Reading a nanobody interface on a bacterial Roadblock/LAMTOR2 protein

The target, a bacterial Roadblock/LAMTOR2 domain-containing protein: MMVERLRELQASSPDIEASAIVSVDGLTIASALPQGVEEDRVSAMSAAMLSLGERIANELGRGSLDQVYIKGEKGYVVLMSVGEEAVLTALAREQAKLGLLFLDMRRAAEDLTKMI

The starting binder, a nanobody: EVQLVESGGGLVQAGGSLRLSCAASGSISGASILGWYRQAPGKQRVVVASILRSGFTLYSNSVKGRFTISRDNAKNTVYLQMNSLKPEDTAVYYCWLRIRGRRRYWGQGTQVTVSS

Co-folded model of the target and the binder:
Amino acid sequence: MMVERLRELQASSPDIEASAIVSVDGLTIASALPQGVEEDRVSAMSAAMLSLGERIANELGRGSLDQVYIKGEKGYVVLMSVGEEAVLTALAREQAKLGLLFLDMRRAAEDLTKMI
Amino acid sequence: EVQLVESGGGLVQAGGSLRLSCAASGSISGASILGWYRQAPGKQRVVVASILRSGFTLYSNSVKGRFTISRDNAKNTVYLQMNSLKPEDTAVYYCWLRIRGRRRYWGQGTQVTVSS
Repeated sequence: MMVERLRELQASSPDIEASAIVSVDGLTIASALPQGVEEDRVSAMSAAMLSLGERIANELGRGSLDQVYIKGEKGYVVLMSVGEEAVLTALAREQAKLGLLFLDMRRAAEDLTKMI
Repeated sequence: EVQLVESGGGLVQAGGSLRLSCAASGSISGASILGWYRQAPGKQRVVVASILRSGFTLYSNSVKGRFTISRDNAKNTVYLQMNSLKPEDTAVYYCWLRIRGRRRYWGQGTQVTVSS
């Protein structure tokens, strides 16, 4: 179950506060979000990041978009491709260790690709 | 290159039904995701429904329970069954698909007008 896989990701990576799988057109496939995080907002922002990131990667000759991360004062938003149909988006605390965050998210994205 | 042509739009009274069709010039069996967007007057184009390669369907909250997306790979056609129509469903409806690693392909749109 995709929601269970998201919960496993957050349990094994405690710096991840929220995660969701969003279709490339911006519809939520599954989410594990805390109180106060709106599903529609996460999905809309994921689609926006994907759209711009894909254009930038293509226009600047970087190939297919693989991942995007945004570092703010209060943490990270990270997006990774899940097959060709979806993206995995995670919100992480500022103390997250990026190497571990990316590794854990990559493993989850690979598992989720098999489920969709 | 795939060309998409929508049909089935028109004027309908609130509470009524319409079935939109989208004929593709080529095979849709290779599409990673297909769906419908709509654009109301003066608004941005927004996602309505999607169907993944696996057959999994997704809907925006505004149409969930009222609209049904389906596909017929043998006829290279995507459908949107629209029931319990409301005036706020008035829009130009566009079918759309994405083939693996490729840009999105759009139809020309079909007008749906729901009168009260």

The target site mixes acidic and hydrophobic side chains. One loop presents Val24, Asp25 and Leu27, with Ile29 on the adjoining strand. Glu84 lies in another loop, Glu85 on a strand, and Asp40 and Glu54 in helices. The nanobody meets this surface with all three CDR loops and part of its framework, where Tyr37 and Val47 rest against target Asp25 and Asn61 hydrogen-bonds to target Asp40.

All structures and outcomes here come from computation, and none has been measured. Numbering is sequential along each chain and follows no antibody scheme. Every mutation is in the binder, and each mutant is built on and compared with the current lead, the best design so far.

Q: Leu52 in CDR2 packs against target Glu85. What does L52H do?

A: The mutant ranks far worse, and no reliable bound arrangement emerges. With no contacts to read, one can only infer that a flat, polar imidazole is a poor substitute for leucine's branched hydrocarbon.

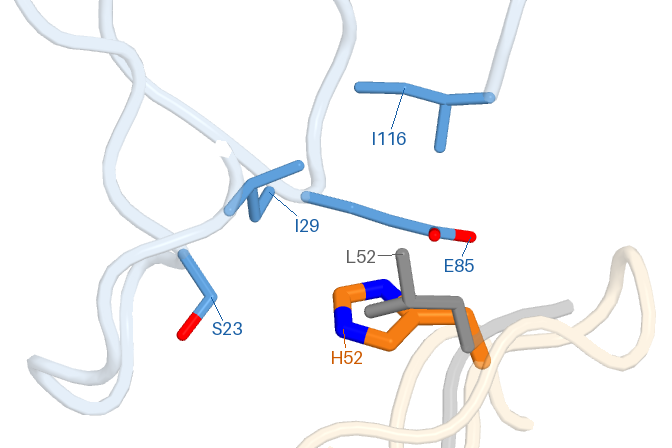
L52H near target Ser23, Ile29, Glu85 and Ile116, with the old side chain gray, the new one orange and target residues blue. Each close-up shows one of several predicted models, with close polar atoms joined by dashes; the text follows the consensus of the predictions, so the two can differ.

Q: Leu58, also in CDR2, lies against target Leu27 and Ile29. How does L58W fare?

A: Predicted affinity is much lower, and the placement of the binder becomes uncertain. Tryptophan is hydrophobic too, but its large, rigid indole may not fit where leucine does.

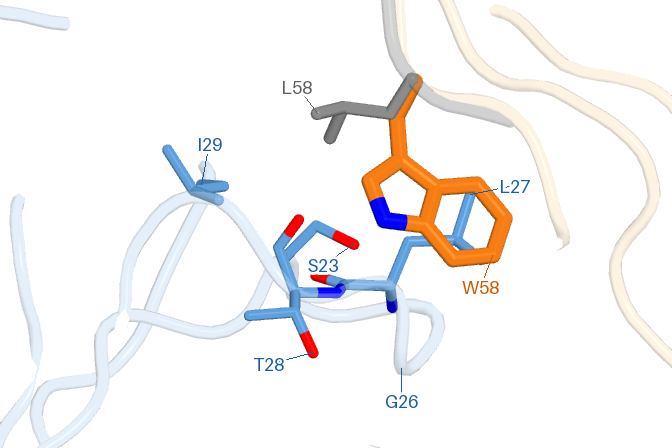
L58W laid onto the earlier design's pose, with target Ser23, Gly26, Leu27, Thr28 and Ile29.

Q: Phe56 in CDR2 only grazes target Ile29. What follows from F56I?

A: It is predicted to improve binding and becomes the current lead. Ile56 packs against Ile116, the target's last residue. The compact, branched side chain seems to find a hydrophobic partner that the ring missed.

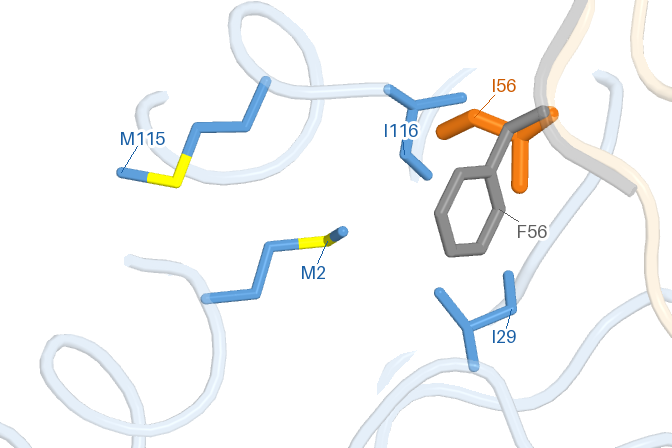
F56I with target Met2, Ile29, Met115 and Ile116.

Q: What happens when L52P replaces the leucine resting on target Glu85?

A: The mutant is predicted to bind far worse. Pro52 still touches Glu85, and binder Ser54 gains contact with target Ile116, so the contacts do not explain the drop. Proline may distort CDR2 or fill leucine's space poorly.

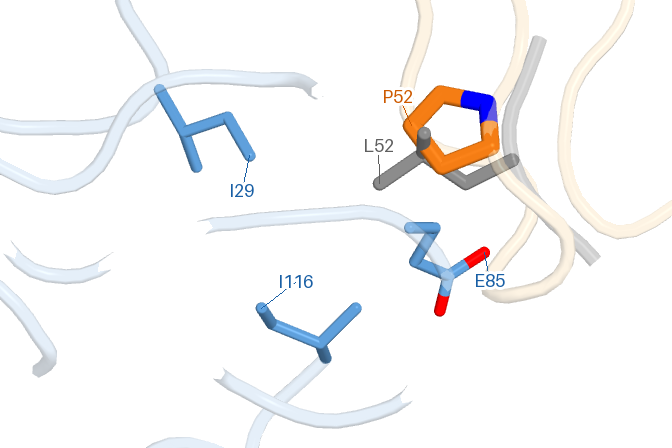
L52P with target Ile29, Glu85 and Ile116.

Q: Arg100 in CDR3 leans on target Glu84. What is the effect of R100L?

A: The ranking hardly moves, and the lead stays. Leu100 has no lasting contact with the target, which suggests that the arginine contributes little despite lying beside an acid.

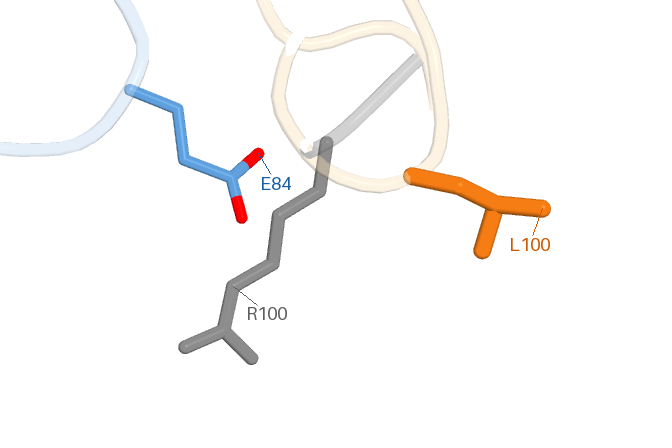
R100L beside target Glu84.

Q: L52E puts an acid in place of the leucine that contacts target Glu85. What is the result?

A: Predicted affinity falls steeply, with no dependable model of the complex. Repulsion from Glu85 is plausible, but histidine and proline fare badly too, so the broader inference is that this position needs leucine's shape and nonpolar bulk.

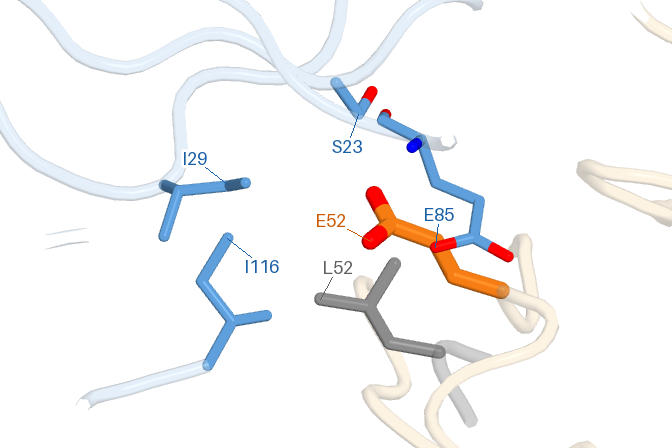
L52E with target Ser23, Ile29, Glu85 and Ile116.

Q: Arg98 in CDR3 forms a salt bridge with target Glu54 and packs against Val24. How does R98F compare?

A: It ranks worse. Phe98 merely brushes target Glu84, and a new hydrogen bond from binder Ser32 to Glu84 does not compensate. The lost charge pair is the likely cost.

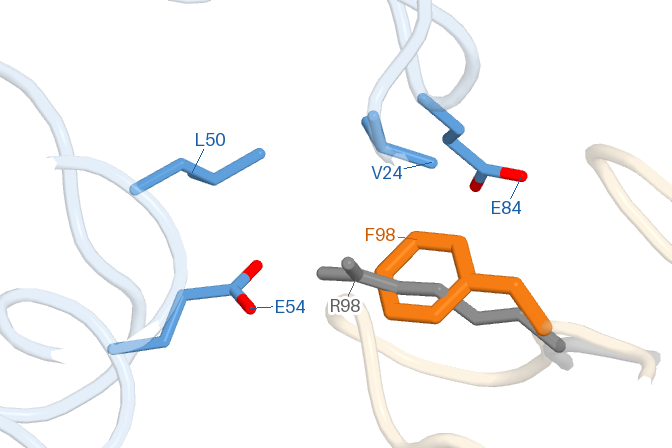
R98F with target Val24, Leu50, Glu54 and Glu84.

Q: In CDR1, Gly30 makes no steady contact and Ser32 touches target Glu84. What does G30N/S32L do?

A: The pair is predicted to bind better and is carried forward. Asn30 stays off the target, while Leu32 packs on both Glu84 and Glu85, plausibly using the hydrocarbon portions of those acids. Binder Ile33 gains contact with target Glu85, binder Leu52 shifts from Glu85 to Ile29, and the backbone of binder Gly101 hydrogen-bonds to Glu84. Binder Arg53 loses a salt bridge to Glu84. Neither mutation is tested alone, so the credit is shared.

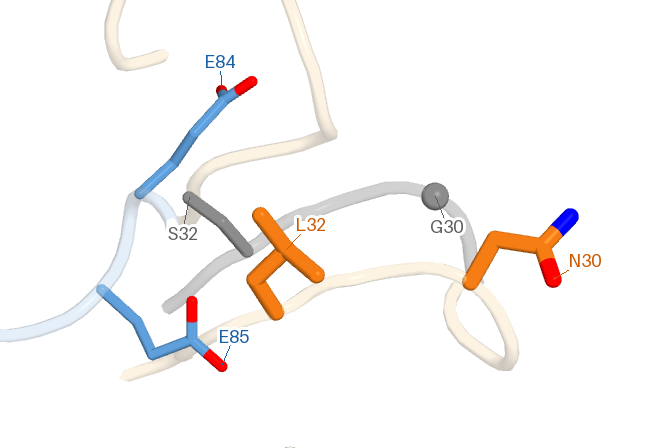
G30N/S32L with target Glu84 and Glu85.

Q: Arg104 in CDR3 packs against target Val24 and hydrogen-bonds to its backbone. What comes of R104D?

A: Predicted affinity is higher, and this mutant takes over as the current lead. Asp104 itself has no stable target contact. However, binder Arg102 now forms a salt bridge with target Glu54 and hydrogen-bonds to Ser81 and the Leu65 backbone. The gain therefore looks indirect, with CDR3 perhaps settling so that a different arginine engages.

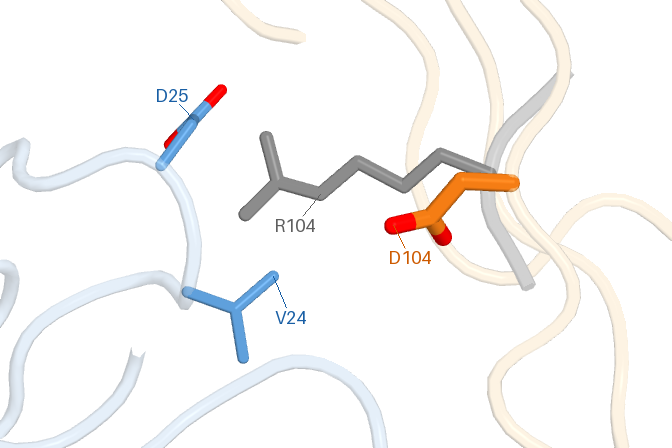
R104D with target Val24 and Asp25.

Q: Besides those links to target Glu54, Ser81 and Leu65, Arg102 hydrogen-bonds to Ser64 and meets Glu84 through packing and a backbone hydrogen bond. What does R102K change?

A: Predicted binding is about the same, so arginine stays. Lys102 keeps the Glu54, Leu65 and Glu84 interactions but loses both serines. A long, positive side chain appears sufficient, with the serine bonds adding little.

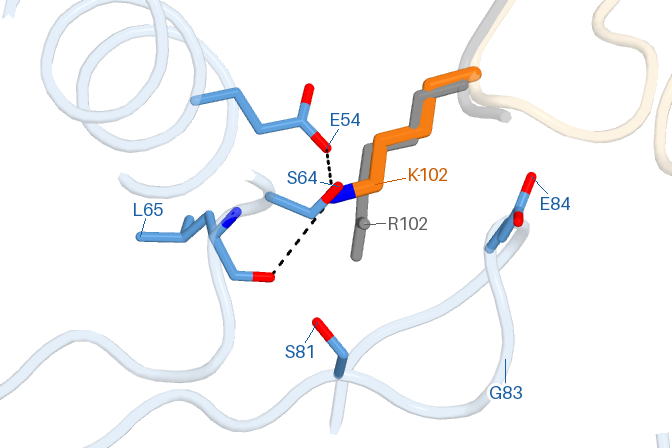
R102K with target Glu54, Ser64, Leu65, Ser81, Gly83 and Glu84.

Q: Arg98 now hydrogen-bonds to the target's Glu84 backbone as well as contacting Glu54 and Val24. How does R98N fare?

A: It is predicted to impair binding severely. Asn98 holds no steady contact, and binder Tyr37, Leu52 and Gly101 lose their links to target Asp25, Ile29 and Glu84, respectively, although binder Arg100 gains a salt bridge to Glu84. Taken with R98F, this suggests that the position needs both reach and positive charge.

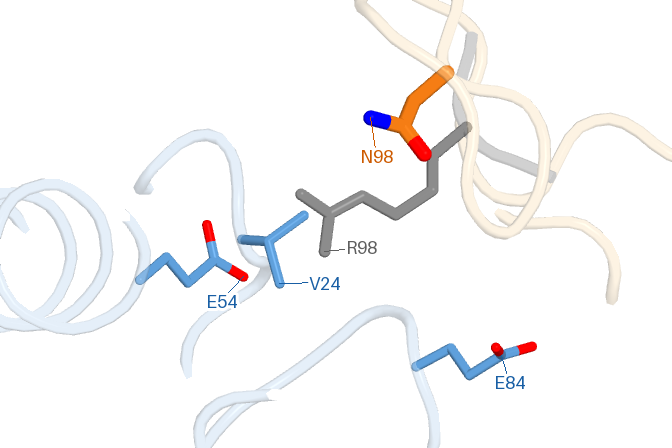
R98N with target Val24, Glu54 and Glu84.

Q: Leu58 covers target Leu27 and Ile29, while Ile99 in CDR3 barely reaches target Glu84. What about L58R/I99N?

A: The double mutant ranks worse. Arg58 makes a salt bridge with target Asp25 and hydrogen-bonds to Ser23 and the Leu27 backbone, still packing on Leu27 but leaving Ile29. Asn99 is disengaged, and binder Arg102 loses its backbone hydrogen bond to Glu84. New polar bonds may not repay lost hydrophobic packing, though either mutation could be responsible.

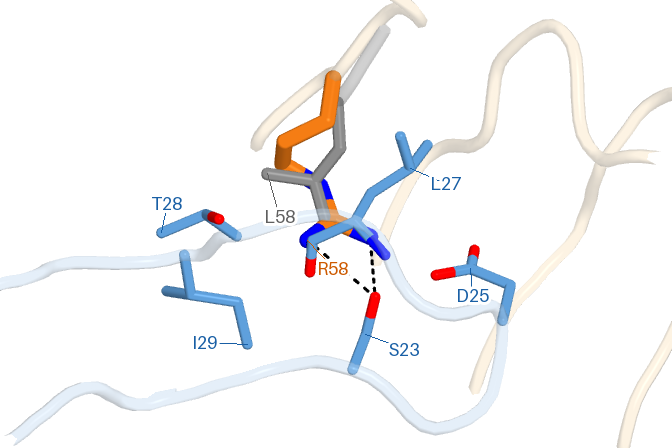
L58R with target Ser23, Asp25, Leu27, Thr28 and Ile29.

Q: How does L58Y, alone, perform in place of the leucine on target Leu27 and Ile29?

A: The mutant is predicted to bind worse. Tyr58 keeps both partners and binder Val47 gains contact with target Gly26, but binder Leu52 comes off Ile29. As with tryptophan, an aromatic ring may fit this patch awkwardly, here disturbing a neighbor.

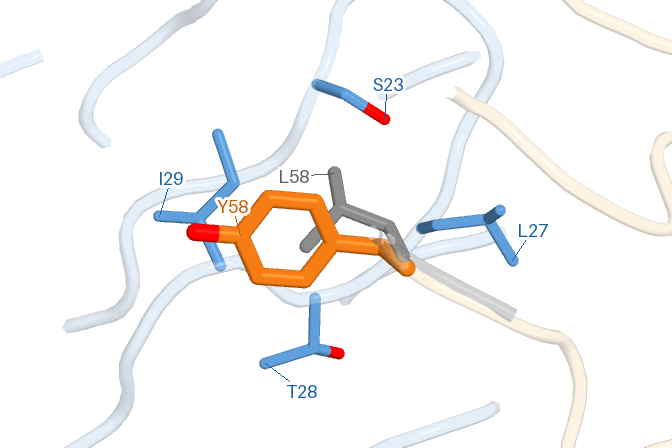
L58Y with target Ser23, Leu27, Thr28 and Ile29.

Q: Trp96 in CDR3 packs against target Asp25. What is the effect of W96A?

A: Predicted affinity is lower. Ala96 no longer reaches the target, and binder Tyr37 and Leu52 lose Asp25 and Ile29, respectively. Binder Ile33 moves from target Glu85 to Asp25, and binder Arg100 pairs with Glu84. The indole probably supports the surrounding packing as well as making its own contact.

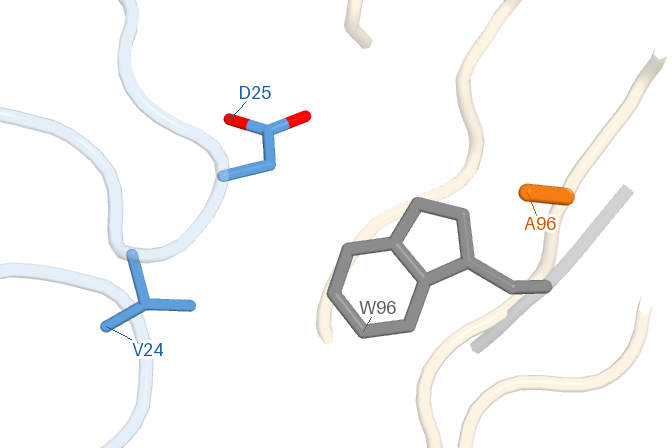
W96A with target Val24 and Asp25.

Q: Gly101 in CDR3 hydrogen-bonds through its backbone to target Glu84. What does G101D do?

A: It ranks about level with the current lead and is not kept. The backbone bond survives, although Asp101 brings a like charge near Glu84 and binder Arg102 stops packing on that residue. A main-chain interaction can evidently tolerate an added side chain here.

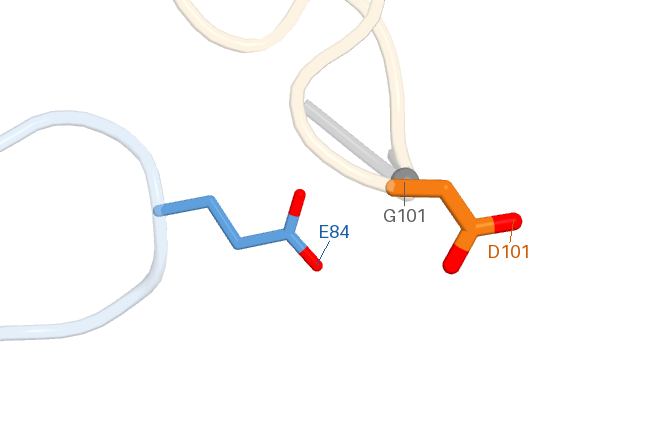
G101D beside target Glu84.

Q: Ser50 in CDR2 hydrogen-bonds to target Asp25, and Leu58 sits on target Leu27 and Ile29. What follows from S50D/L58Q?

A: Together they are predicted to impair binding. Asp50 hydrogen-bonds to target Ser23 instead and packs on Asp25 and Leu27, placing acid beside acid. Gln58 keeps leucine's partners but offers them a polar amide. Charge repulsion, poorer hydrophobic packing or both could account for the decline.

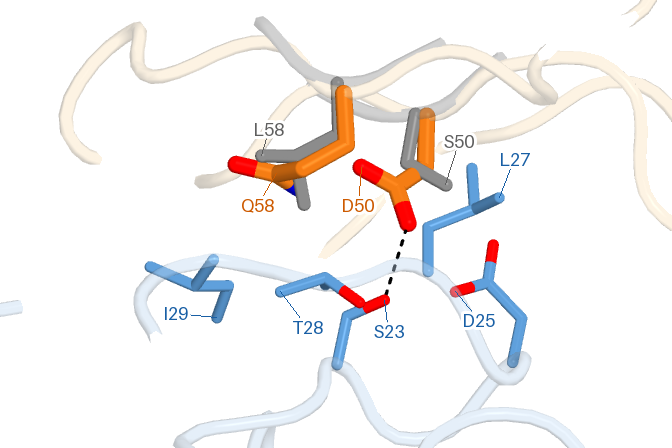
S50D/L58Q with target Ser23, Asp25, Leu27, Thr28 and Ile29.

Q: What happens with G101N, at the glycine whose backbone bonds to target Glu84?

A: Predicted affinity is essentially unchanged, and glycine remains. Asn101 preserves the bond, while binder Leu52 loses contact with target Ile29. As with aspartate, the backbone seems to matter more than the side chain. The result also shows that losing the Leu52 contact need not be costly by itself.

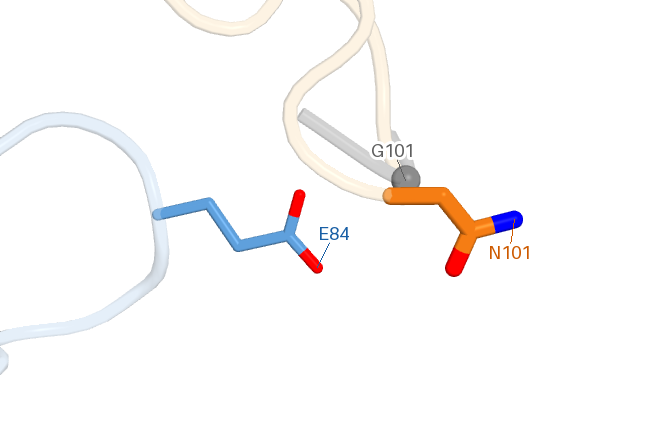
G101N beside target Glu84.

Q: Ile33 in CDR1 packs against target Glu85. How does I33R compare?

A: It ranks far worse. Arg33 only skims target Val24 and Asp25 and forms no salt bridge. Binder Tyr37 and Trp96 both lose Asp25, and binder Leu52 loses Ile29. A long, charged side chain probably disrupts a spot suited to compact hydrophobic packing, even with acids nearby.

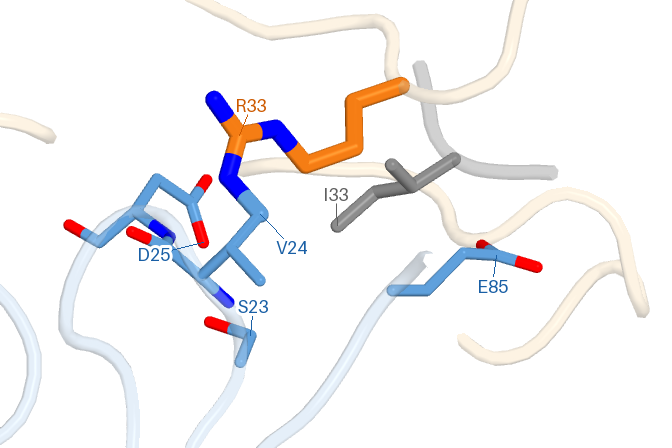
I33R with target Ser23, Val24, Asp25 and Glu85.

The best design overall carries G30N/S32L/F56I/R104D. It ranks far better than the starting nanobody, and its interface is predicted with confidence.

Its sequence: EVQLVESGGGLVQAGGSLRLSCAASGSISNALILGWYRQAPGKQRVVVASILRSGITLYSNSVKGRFTISRDNAKNTVYLQMNSLKPEDTAVYYCWLRIRGRRDYWGQGTQVTVSS

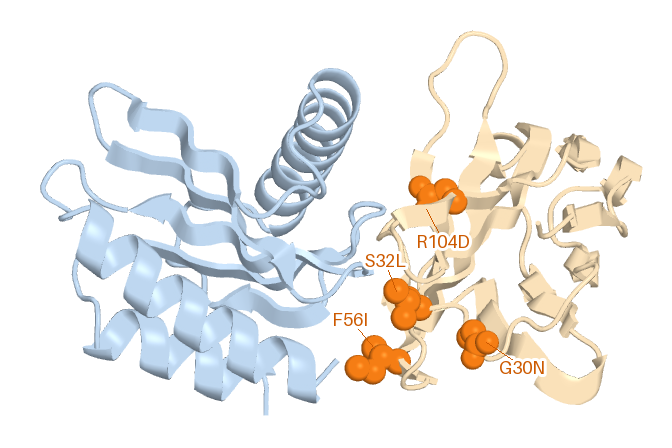
The whole final complex, with the target pale blue, the binder pale orange and side chains that differ from the start as orange spheres.

For this target, the predictions favor aliphatic packing combined with well-placed positive charge. Leucines at binder positions 52 and 58 cover the target's Leu27 and Ile29 patch, and isoleucine is preferred to phenylalanine at 56. Binder Ile33 packs on target Glu85, as does Leu32, which is favored together with Asn30. Around target Asp25, the models retain binder Trp96, the hydrogen-bonding Ser50, and framework Tyr37 and Val47, although those framework residues are untested.

Target Glu54 is best met by long, positive side chains: arginine at binder position 98 and arginine or lysine at 102, with Asp104 apparently helping indirectly. Binder positions 100 and 101 tolerate the substitutions tried.

The predictions disfavor histidine, proline or glutamate at binder position 52, aromatic rings at 58, removal of Arg98 or Trp96, and arginine at 33. Polar residues at 58 and an acid at 50 are also suspect, though seen only in double mutants. Positive charge appears to pay on this acidic surface only where it reaches a partner without upsetting the packing around it.